User: The target is the bacterial toxin HicA: MKEITEDIAMLQQRIASIKFNELVRICDRWFGNPRINGGSHRVYAMPWPGDPRVNIQQGRGNTAKAYQVKQVIDALSRLEGQHGSA

The starting nanobody, numbered sequentially along the chain: QVQLVESGGGLVQAGGSLRLSCVVSGSVSSKYNAGWYRQAPGKQRELVAAIMKMGVAYYVDSVKGRFTISKDNAKKTVYLQMNSLKPEDTADYFCNLRLRGGDEDQVWGQGTQVTVSS

The two are predicted to dock like this:
């Protein structure tokens, strides 16, 4: 899907700057409903066992944590490779 | 509460096809991720295919190009179309739903046996 490719590209450019709410919107779109553990901690189920896992938590100033953004990019890329790589 | 009932398994010759159905009953929205898993005797249950709530499908390499997962929200049914079946596909096949993230929010069916003879 072109939309997943565009989301991956945008995240790659904004690893350090993406707002947490923007990251949530992308994760909800592609991975489904999170389990919310106290406050802002969101756990998404991946179809595969093990890594990458997608857990995100709000950083300071409504930012996302960079390592979690990288985990999201890795997970989206794995989905894209199965669905859009043809 | 949510219940899953699989059907469509059986005995089939290598190269043949089967379509598995997983009927979702109970009060549930269409906002779930679904999957098919399989378990051969003495082995751990393994993912075969998953479909995310938006409809993006994921397949393990051993079935890619042969199996297709889909869902029909109006019929509350998740399907697995299995083509070009091989003896190594022989297993008990289980439907799974995840209503939200984390490992604790899963619903499993009772399974349907697929046997592929050579």
């Amino acid at each position: 899907m072109k939309e997943i490719t565009e989301d991956i590209a945008m995240l790659q450019q904004r690893i350090a700057s993406i707002k947490f709410n923007e990251l949530v919107r992308i994760c909800d779109r592609w991975f489904g409903n999170p389990r919310i553990n106290g406050g802002s901690h969101r756990v998404y189920a991946m179809p595969w066992p093990g890594d990458p896992r997608v857990n995100i938590q709000q950083g300071r100033g409504n930012t996302a944590k960079a390592y979690q953004v990288k985990q999201v990019i890795d997970a989206l890329s794995r989905l894209e490779g199965q669905h859009g790589s043809a | 509460q949510v219940q899953l009932v699989e059907s469509g398994g059986g005995l089939v010759q290598a190269g043949g096809s089967l379509r598995l159905s997983c009927v979702v009953s109970g009060s549930v929205s269409s906002k779930y991720n679904a999957g098919w898993y399989r378990q051969a005797p003495g082995k751990q249950r393994e993912l075969v295919a998953a479909i995310m709530k938006m409809g993006v499908a994921y397949y393990v390499d051993s079935v890619k190009g042969r199996f297709t997962i889909s869902k029909d929200n109006a019929k509350k049914t998740v399907y697995l179309q299995m083509n070009s079946l091989k003896p190594e596909d022989t297993a008990d096949y289980f439907c799974n739903l995840r209503l939200r993230g984390g490992d604790e929010d899963q619903v499993w069916g009772q399974g349907t046996q697929v046997t592929v003879s050579s």

Advisor: Every structure and outcome here is a model's prediction, not an experimental result.

User: Evaluate the effect of the binder edit Asn33Tyr on affinity for the target.

Advisor: Predicted affinity decreases. In CDR1, the binder's Asn33 hydrogen-bonds to the backbone of target Phe31. Tyrosine trades that bond for contact with target Pro47, and binder Lys31 and Leu99 lose their backbone bonds to the target's own Asn33. The ring may be too bulky for this polar network.

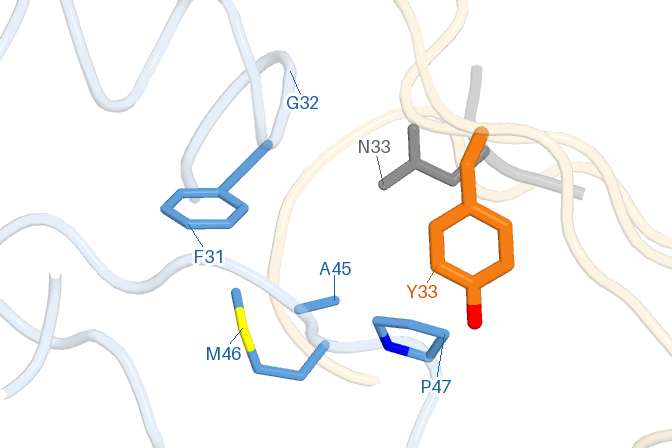
Binder Asn33Tyr near target Phe31 and Pro47, with the old side chain gray, the new one orange and target residues blue. Here and below, any dashes link polar atoms that lie close in one sampled model; the text counts only contacts that most of the models share.

User: Tyr58Gln: keep or toss, binding-wise?

Advisor: Toss; predicted binding worsens sharply. In CDR2, Tyr58 lies against target Pro47, Trp48, Arg78 and Gln82 and hydrogen-bonds to Arg78. With glutamine, no reliable complex emerges, which suggests that the ring's nonpolar surface matters.

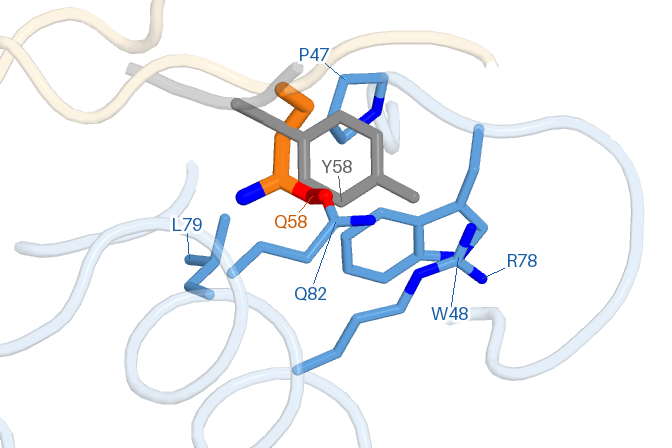
Tyr58Gln near target Pro47, Trp48 and Arg78.

User: Can you tell me whether Tyr58Asp improves or worsens binding?

Advisor: It is predicted to worsen it greatly, again leaving the binder's placement uncertain. Aspartate could in principle pair with target Arg78, but a short, charged group is probably a poor cover for target Pro47 and Trp48.

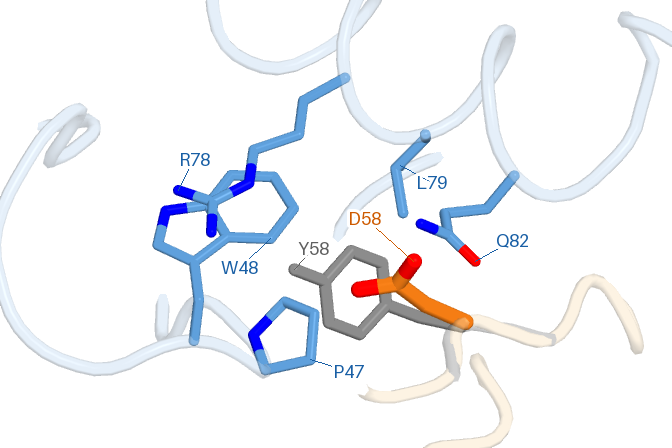
Tyr58Asp laid onto the earlier design's pose, near target Pro47, Trp48 and Arg78.

User: Predict the consequence of Gly101Phe for target engagement.

Advisor: Probably weaker engagement. In CDR3, Gly101 makes a backbone-to-backbone hydrogen bond with target Asn33. Phenylalanine instead bonds through its backbone to target Arg35 and rests against Arg35, Val43, Tyr44 and Ala45. Binder Lys31 also loses its bond to target Asn33, so the added surface may not repay the disturbance.

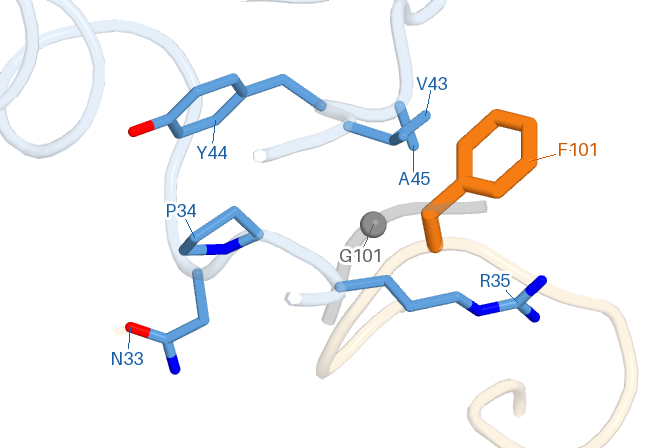
Gly101Phe near target Asn33, Arg35, Val43 and Tyr44.

User: How does Tyr59Phe affect affinity?

Advisor: It has no discernible effect on predicted affinity. Tyr59, in CDR2, bonds through its backbone to target Gln82, while phenylalanine only grazes target Gln82 and Gly84. The hydroxyl seems dispensable in this pose, and the starting design remains the running best.

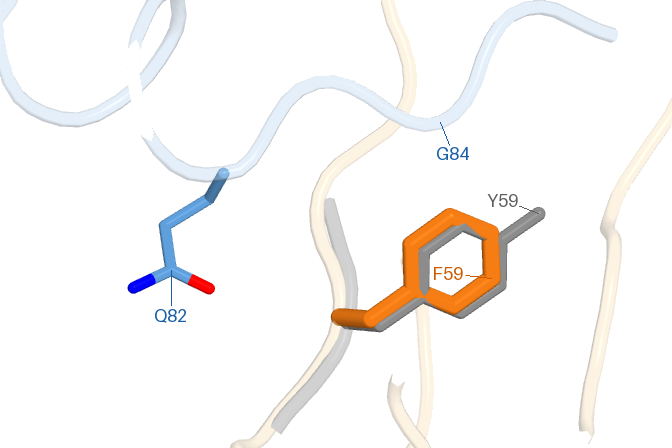
Tyr59Phe near target Gln82 and Gly84.

User: Lys53Asn: keep or toss?

Advisor: Either, as predicted binding is about the same, so lysine stays. This CDR2 lysine touches target Gly32 and hydrogen-bonds to target Asn33 and the backbone of Asp28. Asparagine only brushes Gly32, and binder Lys31 and Arg98 lose contacts too. Why these losses cost so little is unclear.

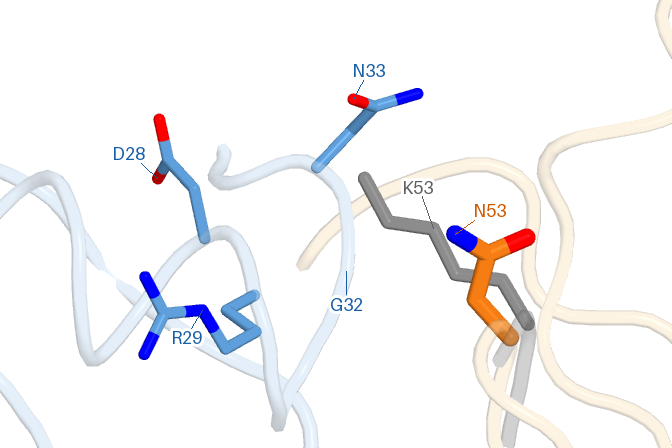
Lys53Asn near target Asp28, Gly32 and Asn33.

User: Does Tyr58Arg improve or worsen binding?

Advisor: It worsens predicted binding severely, with no dependable binding arrangement. Arginine would bring positive charge close to target Arg78 and, like glutamine and aspartate, put a polar group where the ring covered target Pro47 and Trp48.

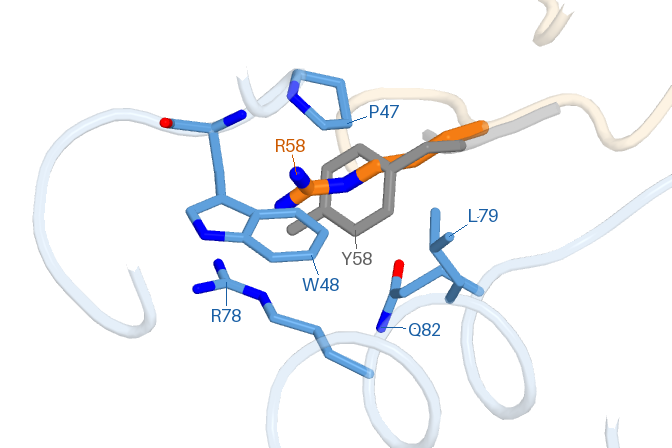
Tyr58Arg near target Pro47, Trp48 and Arg78.

User: Predict what Arg100Pro does to engagement.

Advisor: Probably much weaker engagement. Arg100 rests against target Asn33, and its CDR3 neighbors Leu99 and Gly101 both bond to that residue through their backbones. With proline, the complex cannot be placed with confidence; its rigid ring may distort this stretch.

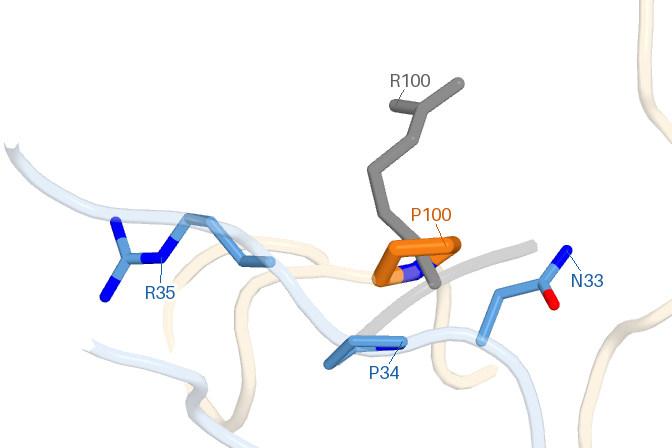
Arg100Pro near target Asn33, Pro34 and Arg35.

User: Evaluate the effect of Tyr59Gln on affinity.

Advisor: Predicted affinity decreases. The backbone bond to target Gln82 gives way to a glancing contact. Phenylalanine loses that bond without penalty, so the aromatic ring may be what counts, perhaps by supporting the binder's local shape.

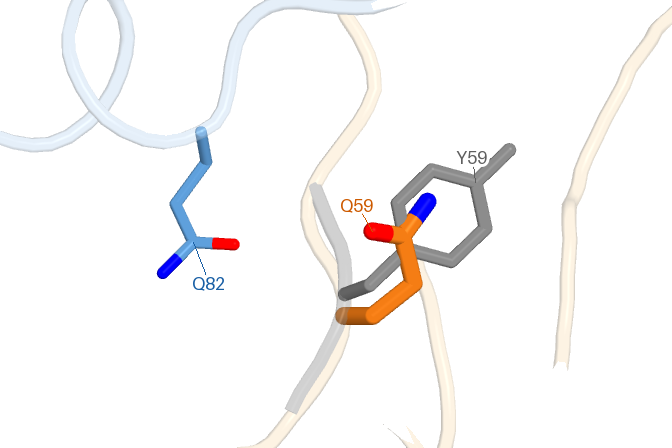
Tyr59Gln near target Gln82.

User: Asp105Ile: keep or toss?

Advisor: Toss; modelled binding worsens. Asp105, in CDR3, only skims target Arg35, and isoleucine makes no lasting contact. Binder Lys31, Leu99 and Arg100 all lose their hold on target Asn33, so the aspartate may help position the loop, besides complementing the nearby positive charge.

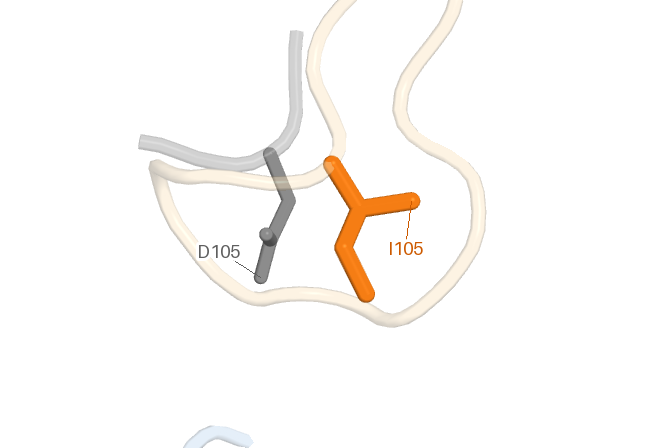
Asp105Ile, with the old binder laid onto the new pose and no target residue close enough to draw.

User: Can you tell me whether Met52Tyr helps or hurts binding?

Advisor: It is predicted to hurt. Met52, in CDR2, nestles against target Phe31 and Pro47. Tyrosine keeps those contacts and adds a hydrogen bond to the backbone of target Ala45, but binder Lys31 and Tyr59 lose their bonds to target Asn33 and Gln82, respectively. Flexible methionine may fit with less strain.

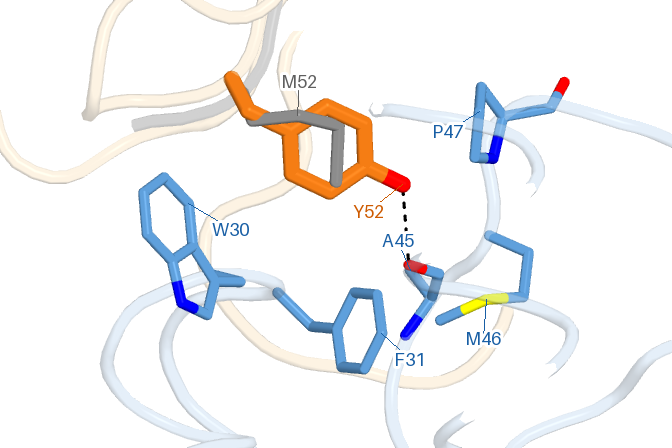
Met52Tyr near target Phe31, Ala45 and Pro47.

User: What is the consequence of Gly101Pro for engagement?

Advisor: Probably no change, so glycine stays. Proline lacks the backbone NH and gives up the bond with target Asn33, but settles against target Pro34, Arg35, Tyr44 and Ala45. Unlike phenylalanine, it spares the binder's other contacts, which may explain the even trade.

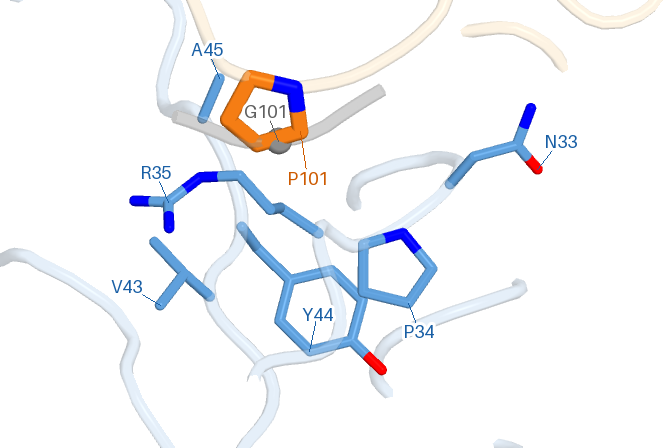
Gly101Pro near target Pro34, Arg35, Tyr44 and Ala45.

User: Evaluate the effect of Ala57Glu on affinity.

Advisor: No discernible effect is predicted, and alanine stays. Both residues at this CDR2 position make only faint contact with target Gln82 and His83, so the new charge seems to find no partner.

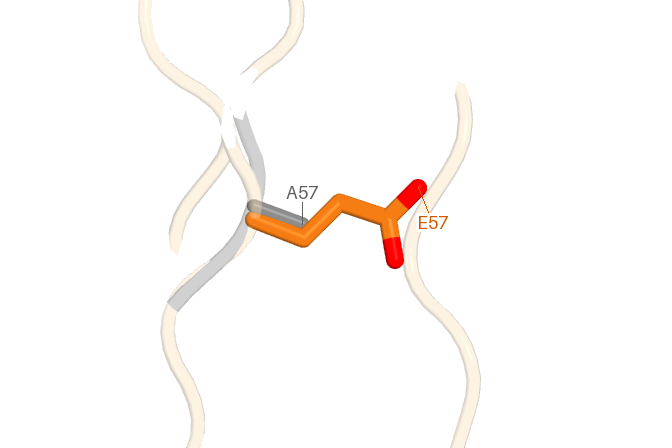
Ala57Glu, with no target residue close enough to draw.

User: Tyr58Leu: keep or toss?

Advisor: Keep; predicted binding improves, and this becomes the running best. Leucine gives up target Arg78, retains Pro47, Trp48 and Gln82, and reaches Leu79. Binder Tyr37 now hydrogen-bonds to the backbone of target Pro47, while binder Ala57 pairs backbones with target Gly84 and touches Ala86. Binder Met54 loses target Arg29, and binder Tyr59 loses its original bond to target Gln82. A compact hydrophobic side chain seems to let the surfaces settle closer while supplying the nonpolar cover that the polar replacements lack.

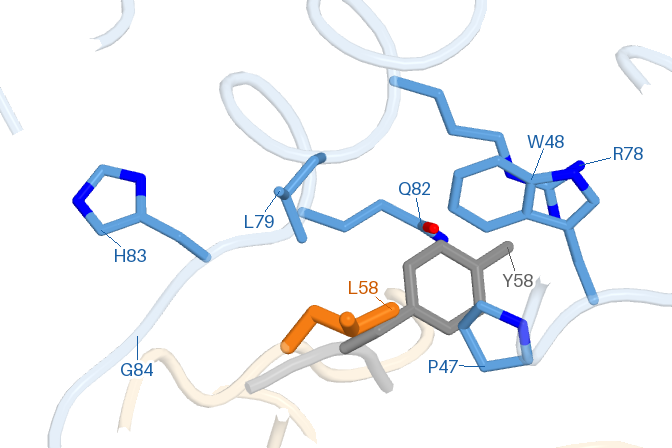
Tyr58Leu near target Pro47, Trp48, Leu79 and Gln82.

User: With Leu58 in place, does Arg98Met improve or worsen binding?

Advisor: It worsens predicted binding greatly. Arg98, in CDR3, leans on target Ala45. Methionine touches Pro47 as well, but binder Val56, Ala57 and Tyr59 lose contacts with target Leu79, Ala86 and Ser85, respectively. Removing the charge may shift the whole binder.

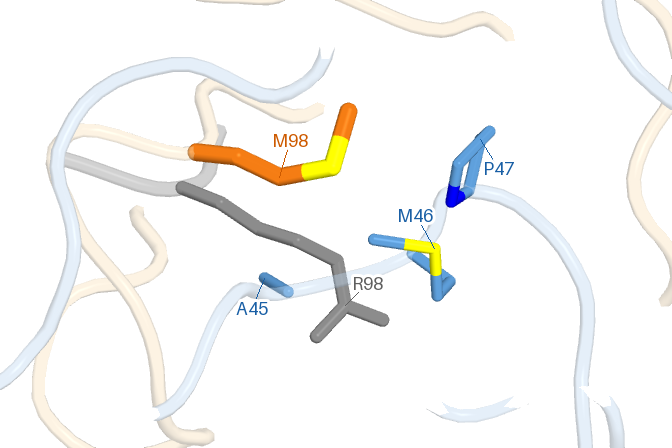
Arg98Met near target Ala45 and Pro47.

User: Predict the consequence of Arg98Phe for engagement.

Advisor: Probably weaker engagement. Phenylalanine also touches target Ala45 and Pro47, but binder Met52 loses Pro47, and binder Lys31 and Leu99 lose their bonds to target Asn33. Again, extra nonpolar contact here comes with losses elsewhere.

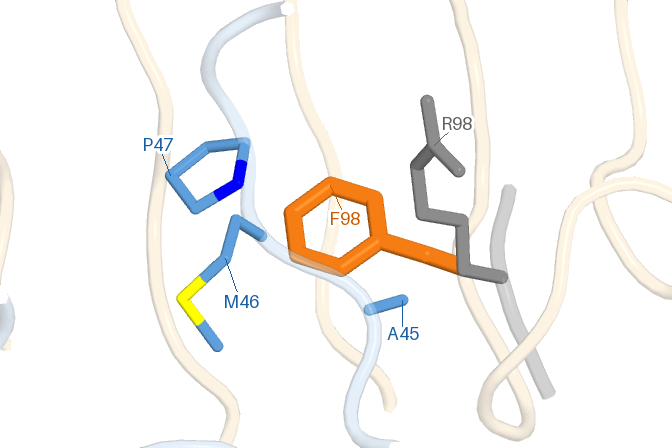
Arg98Phe near target Ala45 and Pro47.

User: How does Arg98Tyr affect affinity?

Advisor: Predicted affinity falls steeply, and no trustworthy complex emerges to inspect. A ring tipped with a hydroxyl apparently cannot replace the flexible, positive side chain beside target Ala45.

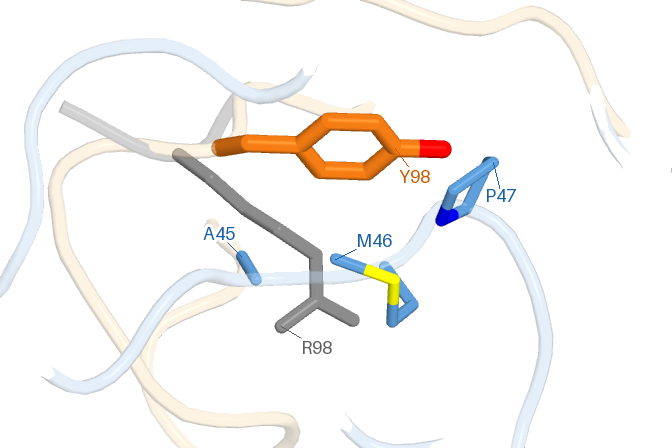
Arg98Tyr near target Ala45, Met46 and Pro47.

User: Tyr59Phe, now alongside Leu58: keep or toss?

Advisor: Toss; this time predicted binding worsens. In the running best, Tyr59 pairs backbones with target Gln82, lies against Gly84 and Ser85, and hydrogen-bonds to the backbone of Ser85. Phenylalanine keeps Gln82 and Gly84 but loses Ser85, while binder Met52 and Val56 lose target Pro47 and Leu79, respectively. The once dispensable hydroxyl seems to have gained a role.

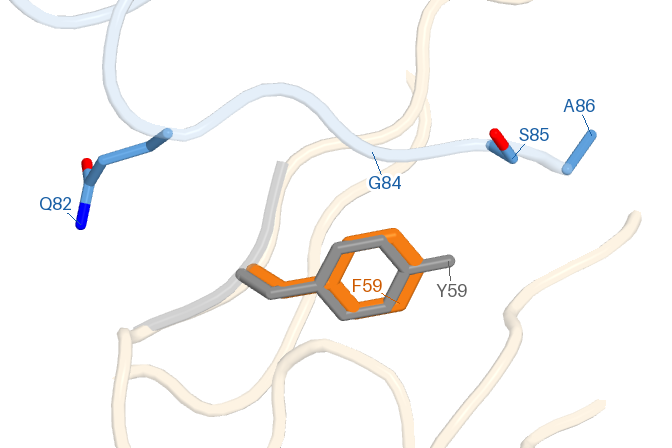
Tyr59Phe near target Gln82, Gly84 and Ser85.

User: Can you tell me whether Arg98Lys improves or worsens binding?

Advisor: It is predicted to improve it, and becomes the running best. Lysine leans on target Ala45 just as arginine does, so the contacts do not explain the gain. It keeps the positive charge that methionine, phenylalanine and tyrosine lack, and its slimmer tip may fit more easily.

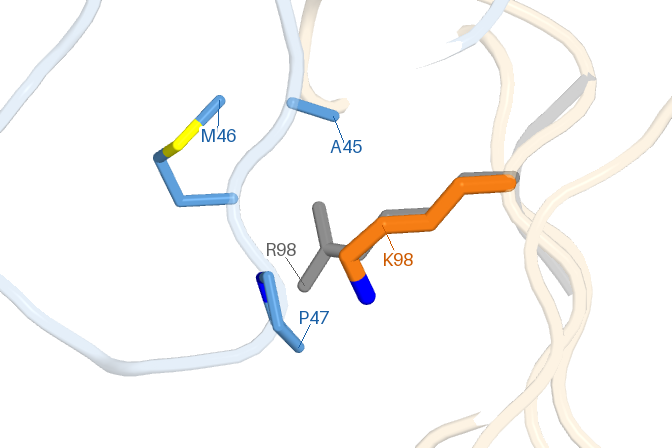
Arg98Lys near target Ala45, Met46 and Pro47.

User: Which design is best overall?

Advisor: The one carrying Tyr58Leu + Arg98Lys, which is predicted to bind far better than the start, with a confidently modelled interface: QVQLVESGGGLVQAGGSLRLSCVVSGSVSSKYNAGWYRQAPGKQRELVAAIMKMGVALYVDSVKGRFTISKDNAKKTVYLQMNSLKPEDTADYFCNLKLRGGDEDQVWGQGTQVTVSS

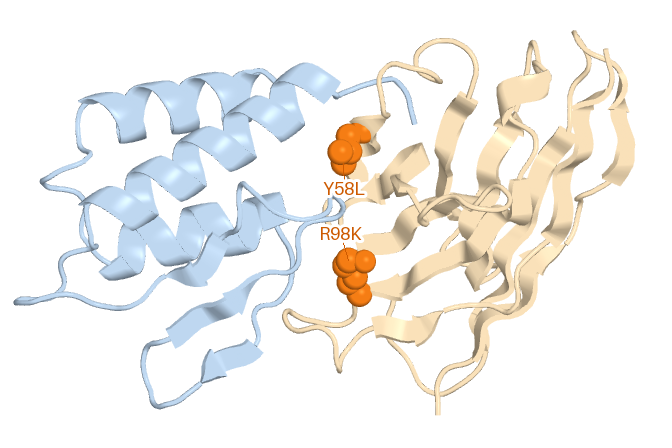
The whole final complex, with the target pale blue, the binder pale orange and the changed side chains, Leu58 and Lys98, as orange spheres.

User: What does this target want from a binder?

Advisor: The predictions favor nonpolar cover around target Pro47, Trp48 and Leu79. Leucine serves best among the residues tried at binder position 58, with flexible Met52 against target Phe31 and Pro47. Beside that patch, binder Ala57 and Tyr59 hold the target's tail through backbone pairing, and with Leu58 present, tyrosine's hydroxyl is worth keeping.

They also favor an intact polar network. The binder's small Asn33 bonds to target Phe31, binder Lys31 and residues 99 to 101 gather around target Asn33, and acidic binder Glu104 and Asp105 form salt bridges with target Arg35. Binder position 98 prefers a flexible, positive side chain, especially lysine.

The predictions argue against polar or charged replacements at binder position 58, the uncharged residues tried at 98, proline at 100, isoleucine at 105, and aromatic rings at 33, 52 or 101. Across these rounds, a new local contact often fails to pay when established contacts are lost elsewhere.